# Shaping a minibinder for Clostridium neonatale DnaJ

The target is the molecular chaperone DnaJ from Clostridium neonatale, possibly a single domain of it: MFCSVKKYNTKDDIVYRFYLCERKRDKETGKIKCSDKLIISIPYDYMIDTHMLKAIRRAITRKCKEKGFDKDIYNDIVYDKFTNIRYDLLDLERKKQQEEAERRYKEEYQYQEYFNSFCSGNTTTNYTEEEKGYLKKIYRAAAAKLHPDIIKDDGAGMQFLNKLKEEWSI

The starting design is a 67-residue helical minibinder: MGRMTEEQLEAYLDEFEELGIDSDELYILLDAAEDYGDTPVGRRYYRRFLRLLERLRREAERRRAAR

Predicted starting complex, target first:
Amino acid sequence: MFCSVKKYNTKDDIVYRFYLCERKRDKETGKIKCSDKLIISIPYDYMIDTHMLKAIRRAITRKCKEKGFDKDIYNDIVYDKFTNIRYDLLDLERKKQQEEAERRYKEEYQYQEYFNSFCSGNTTTNYTEEEKGYLKKIYRAAAAKLHPDIIKDDGAGMQFLNKLKEEWSI
Amino acid sequence: MGRMTEEQLEAYLDEFEELGIDSDELYILLDAAEDYGDTPVGRRYYRRFLRLLERLRREAERRRAAR
Repeated sequence: MFCSVKKYNTKDDIVYRFYLCERKRDKETGKIKCSDKLIISIPYDYMIDTHMLKAIRRAITRKCKEKGFDKDIYNDIVYDKFTNIRYDLLDLERKKQQEEAERRYKEEYQYQEYFNSFCSGNTTTNYTEEEKGYLKKIYRAAAAKLHPDIIKDDGAGMQFLNKLKEEWSI
Repeated sequence: MGRMTEEQLEAYLDEFEELGIDSDELYILLDAAEDYGDTPVGRRYYRRFLRLLERLRREAERRRAAR
């Protein structure tokens, strides 16, 4: 006798059904027949919930007894299968989390390279001649207002504006 | 929120079995709630138990109405 598990997808849930299975040779046909008895159905969320382990073990024991399998060997067969499936599910979750972390790291690296290129003043400026004209007007208007004689800021504003002018390639 | 009596729960479980409604999740949630008692974890499991029970009661009413 062994435990078999079937995964069922519903609209709302993923459910794992645990069966105790016997294989017997049919004397009439000579073929092997499986006799599958459903013991318990456990949702995915319960399979991976660490706080439910004791409750699940007791539920397996209770369901085995109700189905006529009132021996520790049956409880252990079903619980061992549950444990193996649970470990597989937890391992799959770990791998998904690792892949997501690697993807985020790669995206962060690509963003950092873009930002570093931008901040170094190496702009791939594709400003049209019309856009450059607007930027020159903006520069001149700002320079008139940021002149050190007007705002008395020791020239810091004008220095910053001149840095922008260079980054714009105007 | 008052706890459900054992007699009330048994009545619902009998009805669910008659109608072919799977109640394994209810047993697991209740057992988990009892394991943790009156703690934040235990109260959360008990609330989940009550919500599932209400969902299954509504399913039971639909199946009775379909007879």

The target site spans strands and helices. Its strands supply Asp13, Ile40, Ser41 and Pro43, and a loop supplies Asp49. Its helices present Tyr46, His51, the nonpolar Met52, Ala55, Ile56 and Ala59, and the basic Lys54, Arg58, Arg62 and Lys63.

All structures and binding effects here are computed, not measured. Each round edits the best design so far.

## Helix 3 and the face of helix 2

What does E54R do in helix 3? Predicted affinity is about the same, and the edit is dropped. Neither glutamate nor arginine makes a lasting contact with the target, which probably explains why the charge reversal matters so little. Binder Val41 gains contact with target His51, without evident benefit.

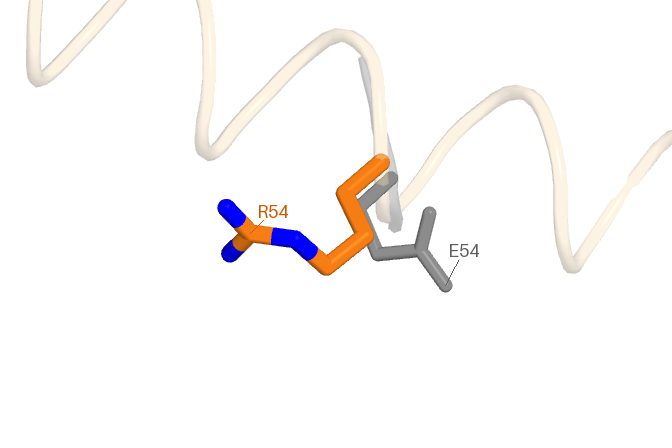
E54R is shown with no target residue near enough to draw; close-ups use gray for the old side chain, orange for the new and blue for the target. In every panel, a dashed line is a polar contact in that particular model; the text follows the consensus of the predictions, so the two can differ.

How does D22M/A32R fare? It is predicted to bind far worse and is discarded. Binder Asp22, in a loop, hydrogen-bonds to target Ser41, while binder Ala32 in helix 2 grazes target Met52 and Ala55. The variant cannot be placed reliably on the target. Losing the hydrogen bond or forcing a long, charged side chain against nonpolar surface could each be responsible.

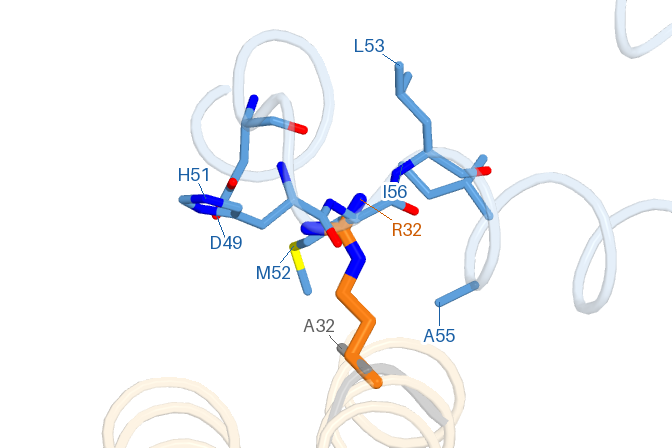
A32R is overlaid on the earlier pose, with target residues including Met52, Ala55 and Ile56.

What follows from L26A in helix 2? Predicted binding hardly changes, so the starting design stays. Neither side chain engages the target consistently, suggesting that leucine's bulk is dispensable here. Binder Ile28 loses contact with target Met52 at no apparent cost.

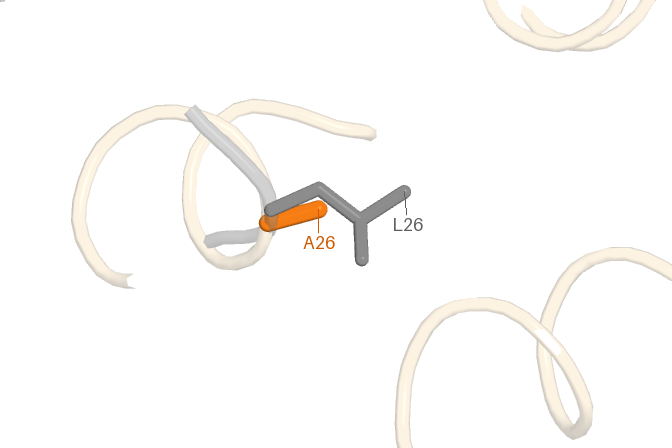
L26A is shown with no target residue in range.

What happens with L52F in helix 3? Predicted affinity is lower, and leucine stays. Binder Leu52 brushes target Tyr46, whereas phenylalanine finds no consistent partner on the target. The rigid ring may fit this edge less well, though so small a contact change explains little.

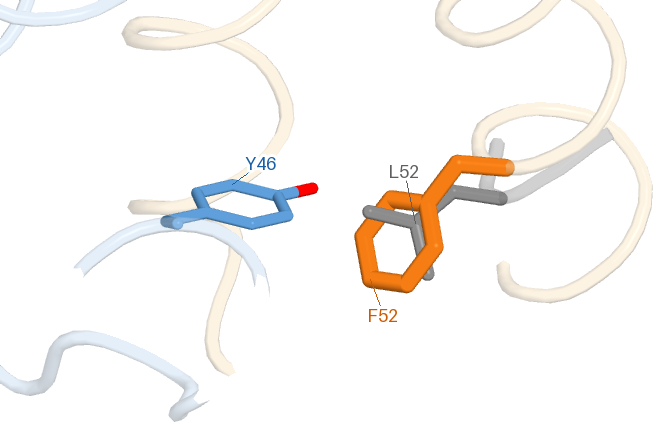
L52F is shown beside target Tyr46.

## Around target Tyr46 and Met52, and out to helix 1

How does helix 2 take L29K? The variant is predicted to bind far worse and is set aside. Binder Leu29 rests against target Tyr46 and Met52, but with lysine no dependable complex emerges. A likely reason is that burying a charge beside an aromatic ring and a methionine strips away water without offering an opposite charge in return.

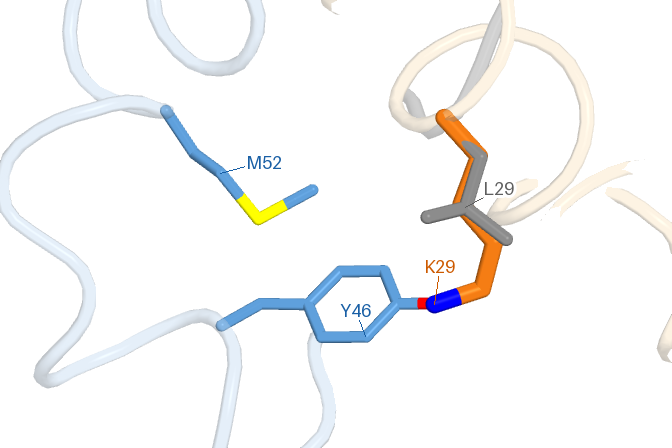
L29K is laid onto the earlier pose beside target Tyr46 and Met52.

And L29A, at the same position? It is predicted to bind better and becomes the best design so far. Alanine only skims target Tyr46 and Met52, and binder Ile28 loses contact with that methionine. In exchange, binder Glu25 gains a backbone hydrogen bond to target Tyr46, binder Val41 meets target His51, and binder Arg48 forms a salt bridge with target Asp45. A small nonpolar side chain may let the helices settle so that other residues reach their partners.

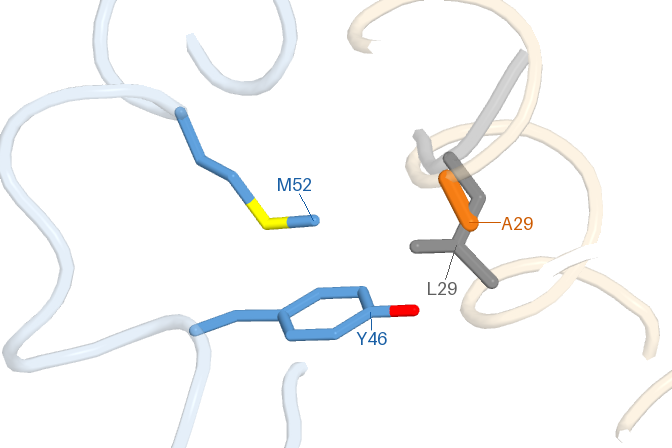
L29A is shown with target Tyr46 and Met52.

What comes of A29D/Y36T, both in helix 2? Predicted affinity is far lower, and neither edit is kept. Before the change, binder Ala29 lies lightly against target Tyr46 and Met52, while binder Tyr36 leans on target His51 and hydrogen-bonds to its backbone. Afterwards the binder's placement is uncertain. Aspartate may pay the same burial penalty as lysine, and threonine lacks tyrosine's reach, but their effects cannot be separated.

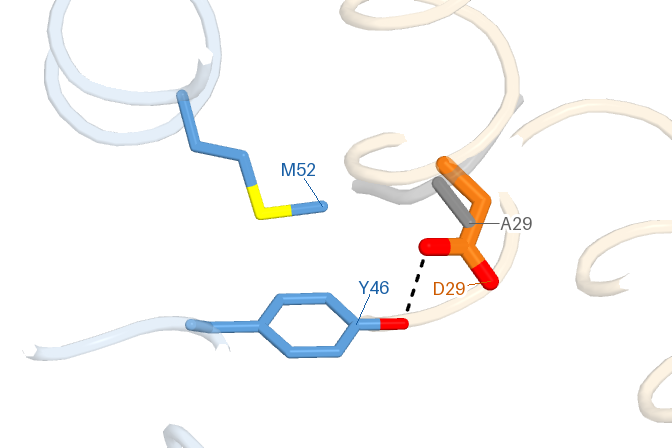
A29D is shown with target Tyr46 and Met52.

What does E6K do in helix 1? Predicted affinity is higher, so it joins L29A in the best design so far. Neither residue holds a contact with the target, leaving the gain unexplained by the interface. Longer-range electrostatics or an effect within the binder is possible.

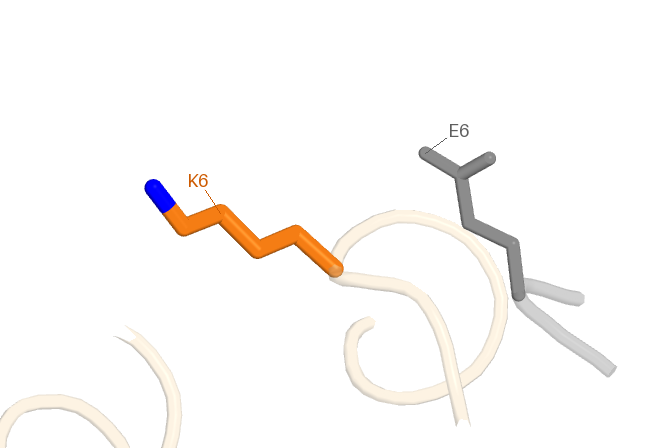
E6K is shown with the old binder laid onto the new pose and no target residue nearby.

## The ends of helix 2 and their surroundings

How does E25A fare, early in helix 2? The design is predicted to bind better, and the edit is carried forward. Alanine preserves glutamate's contacts with target Pro43 and Tyr46, including the backbone hydrogen bond, while removing a negative charge near target Asp13. Relief of that repulsion may help. Binder Arg48 also leaves target Asp45 and Tyr46 for a salt bridge with target Asp49, so the cause need not be local.

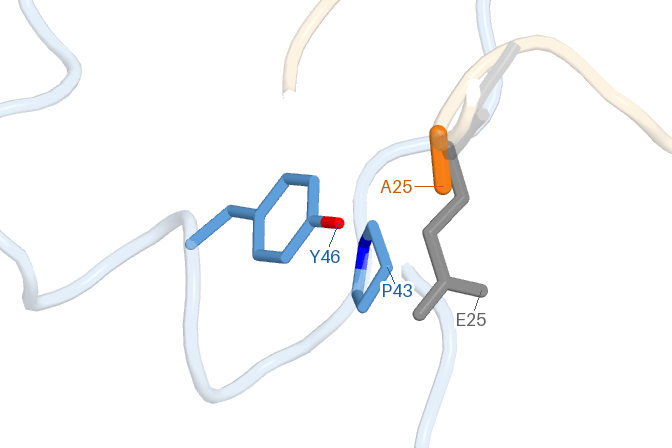
E25A is shown with target Pro43 and Tyr46.

What about E34M, toward the other end of that helix? Predicted affinity falls, and glutamate stays. Neither side chain has a regular target partner, and binder Arg48 even gains contact with target Tyr46. The contacts do not account for the loss, although exposed positions generally suit charged residues better than greasy ones.

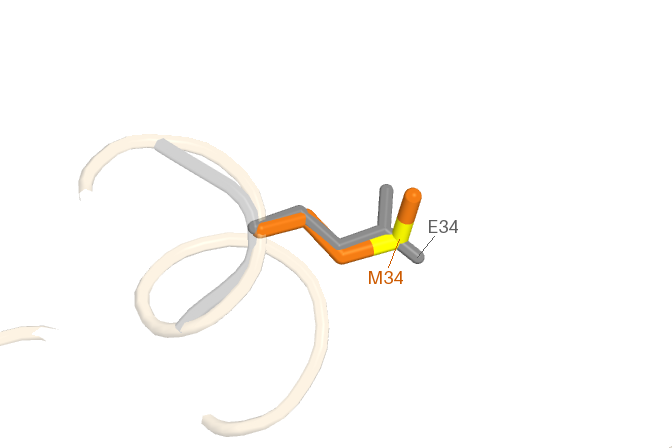
E34M is shown with no target residue close enough to draw.

What is the effect of A25I/L52H, spanning helices 2 and 3? The pair is predicted to bind far worse and is dropped. Binder Ile25 retains alanine's contacts with target Pro43 and Tyr46. Binder His52 hydrogen-bonds to that tyrosine, which leucine only grazes, and binder Arg48 also settles against it. These added contacts do not explain the decline. Crowding by the branched isoleucine or the cost of burying a polar histidine might.

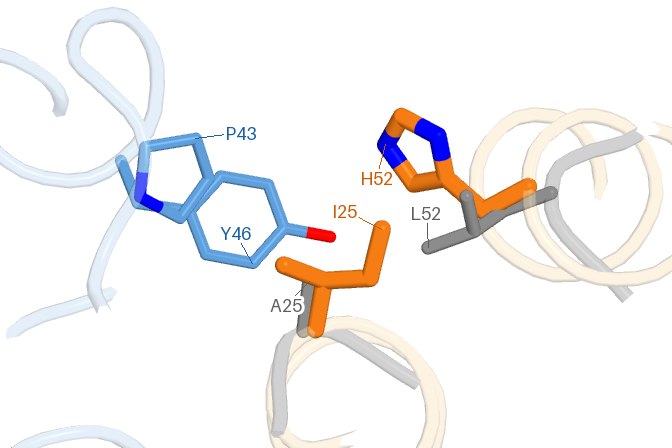
A25I/L52H is shown with target Pro43 and Tyr46.

How does E61A fare, late in helix 3? Predicted affinity is essentially level, and the edit is not retained. Both residues stay clear of lasting target contact, so this charge seems to contribute little.

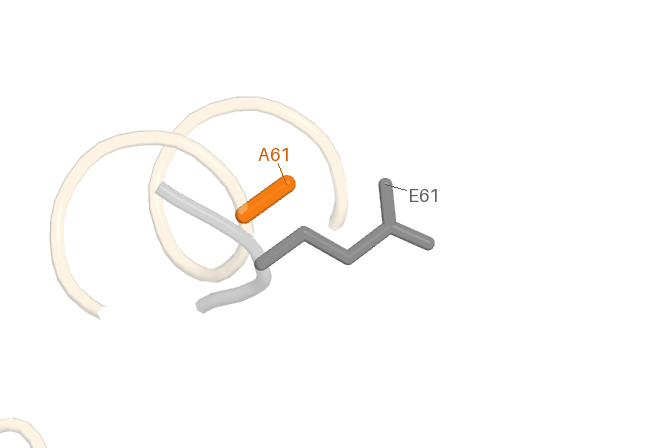
E61A is shown without any nearby target residue.

## The basic patch and the surface from Pro43 to His51

What does D24S/D31N do in helix 2? It is predicted to bind worse, so both aspartates stay. Binder Asp24 and Asp31 form salt bridges with target Lys63 and Arg58, respectively, and the neutral replacements lose both. Binder Ser24 still touches target Ile40 and hydrogen-bonds to the backbone of target Ser41, while binder Asn31 makes hydrogen bonds with target Ala55 and Arg58.

Elsewhere, binder Tyr27 and Ile28 gain contacts, but binder Arg48 loses its bridge to target Asp49. The result suggests that neutral contacts do not replace charge pairing along this basic patch, though neither edit is tested alone.

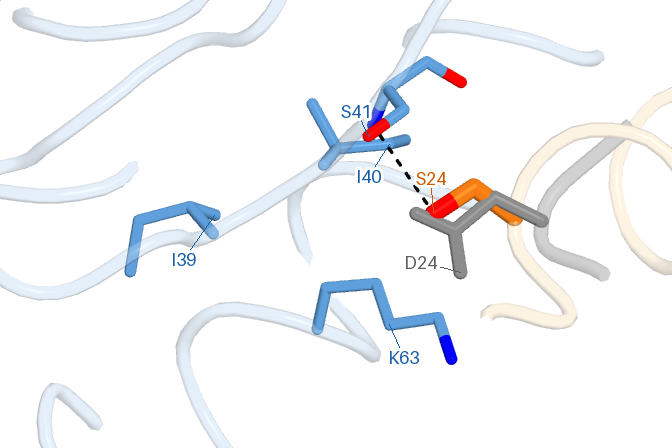
D24S is shown with target Ile39, Ile40, Ser41 and Lys63.

What happens with A25E/V41E? Predicted affinity is lower, and the pair is discarded. Binder Glu25 again sits near target Asp13, and binder Arg48 switches from target Asp49 back to Asp45 and Tyr46. In helix 3, binder Glu41 lies more fully against target His51 than valine does. Because A25E undoes an earlier gain in this same background, it could explain the decline, leaving the effect of V41E unclear.

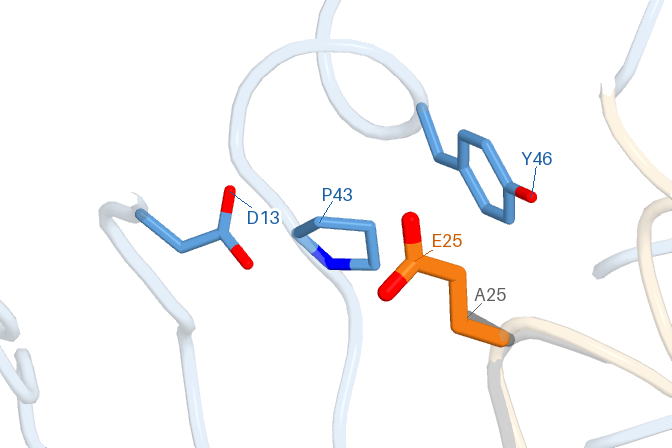
A25E is shown with target Asp13, Pro43 and Tyr46.

What comes of L30Y/V41L? This pair is predicted to bind better, and both edits enter the best design so far. Binder position 30, in helix 2, has no persistent target contact as either leucine or tyrosine. Binder Leu41 turns valine's glancing touch on target His51 into firmer packing. Its longer nonpolar reach is a plausible cause, but an indirect contribution from binder Tyr30 cannot be excluded.

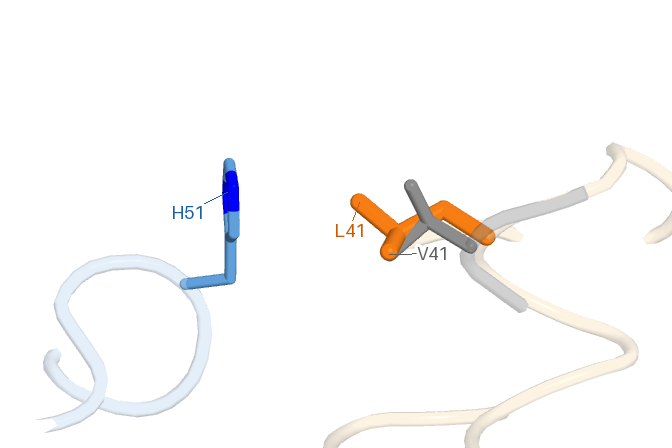
V41L is shown beside target His51.

How does A25E fare alone in this new background? Predicted binding is about the same, and alanine stays. Glutamate keeps the contacts with target Pro43 and Tyr46 and again approaches target Asp13, which loses its salt bridge to binder Arg55. Binder Arg48 trades target Asp49 for Asp45 and Tyr46, and binder Ile28 shifts from target Ile56 to Met52. These exchanges may offset the repulsion, so alanine's advantage appears to depend on the surrounding sequence.

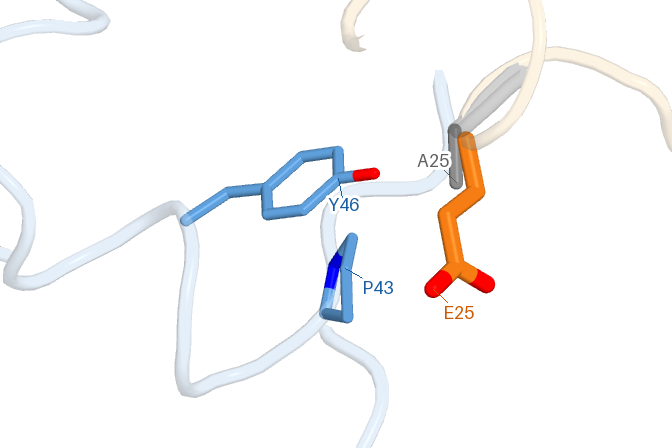
A25E is shown with target Pro43 and Tyr46.

## The target helix from His51 to Arg58

What does A32V do in helix 2? Predicted affinity holds roughly steady, and the edit is left out. Alanine and valine both sit against target Met52, while binder Tyr36 loses its hydrogen bond to the backbone of target His51. There seems to be room for a slightly larger nonpolar residue, but no net reward.

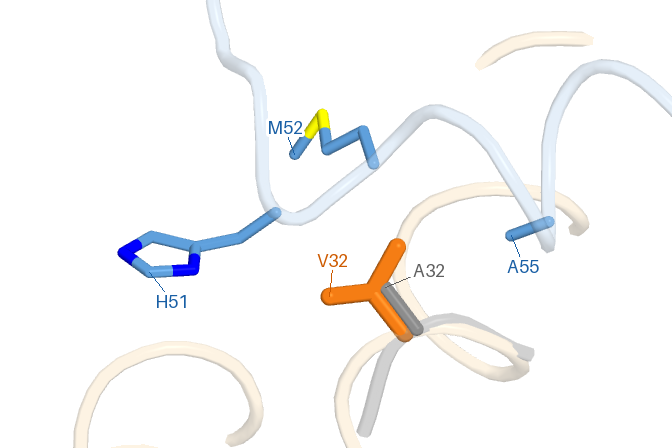
A32V is shown with target His51, Met52 and Ala55.

What follows from D35L/Y45H? The variant is predicted to bind about as well, and the best design so far is unchanged. In helix 2, binder Leu35 exchanges aspartate's salt bridge with target Arg58 for packing against target Lys54, Ala55 and Arg58. In helix 3, binder His45 keeps tyrosine's contacts with target His51 and Met52 but loses those with target Asp49. Binder Tyr36 also loses its hydrogen bond to the target backbone. New nonpolar contact may balance the lost polar bonds, though the pair does not show that either edit is neutral alone.

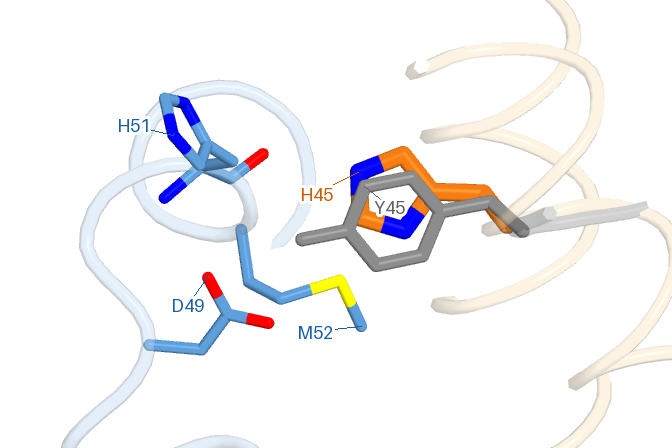
Y45H is shown with target Asp49, His51 and Met52.

## The whole interface

The best design overall carries E6K/E25A/L29A/L30Y/V41L and is predicted to bind far better than the starting design, with a confidently modelled interface.

Its sequence is: MGRMTKEQLEAYLDEFEELGIDSDALYIAYDAAEDYGDTPLGRRYYRRFLRLLERLRREAERRRAAR

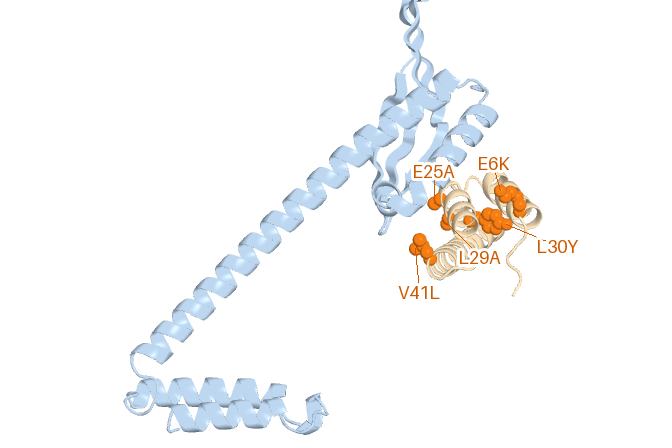
The final complex shows the target in pale blue and the binder in pale orange, with side chains that differ from the start as orange spheres.

The predictions favor a binder whose helix 2 presents a compact nonpolar face. Binder Ile28 lies against target Tyr46, Ile56 and Ala59, flanked by alanines at binder positions 25, 29 and 32. The case for a small, uncharged residue is clearest at 29. Position 32 also tolerates valine, and 25 accepts glutamate in one background.

Around that face, the predictions favor complementary charges. Binder Asp24 and Asp31 pair with target Lys63 and Arg58, supported by binder Asp35 at target Arg58 and binder Glu10 at target Arg62. Binder Arg48 and Arg55 meet target Asp49 and Asp13, and binder Asp22 hydrogen-bonds to target Ser41. Near target His51, the favored arrangement is aromatic and nonpolar, supplied by binder Tyr36, Leu41 and Tyr45. Several of these roles rest on modelled contacts or paired edits alone.

The predictions argue against charge at binder position 29, neutralizing 24 and 31 together, phenylalanine at 52 and methionine at 34. Arginine at 32, isoleucine at 25 and histidine at 52 also warrant caution, although each appears only alongside another edit.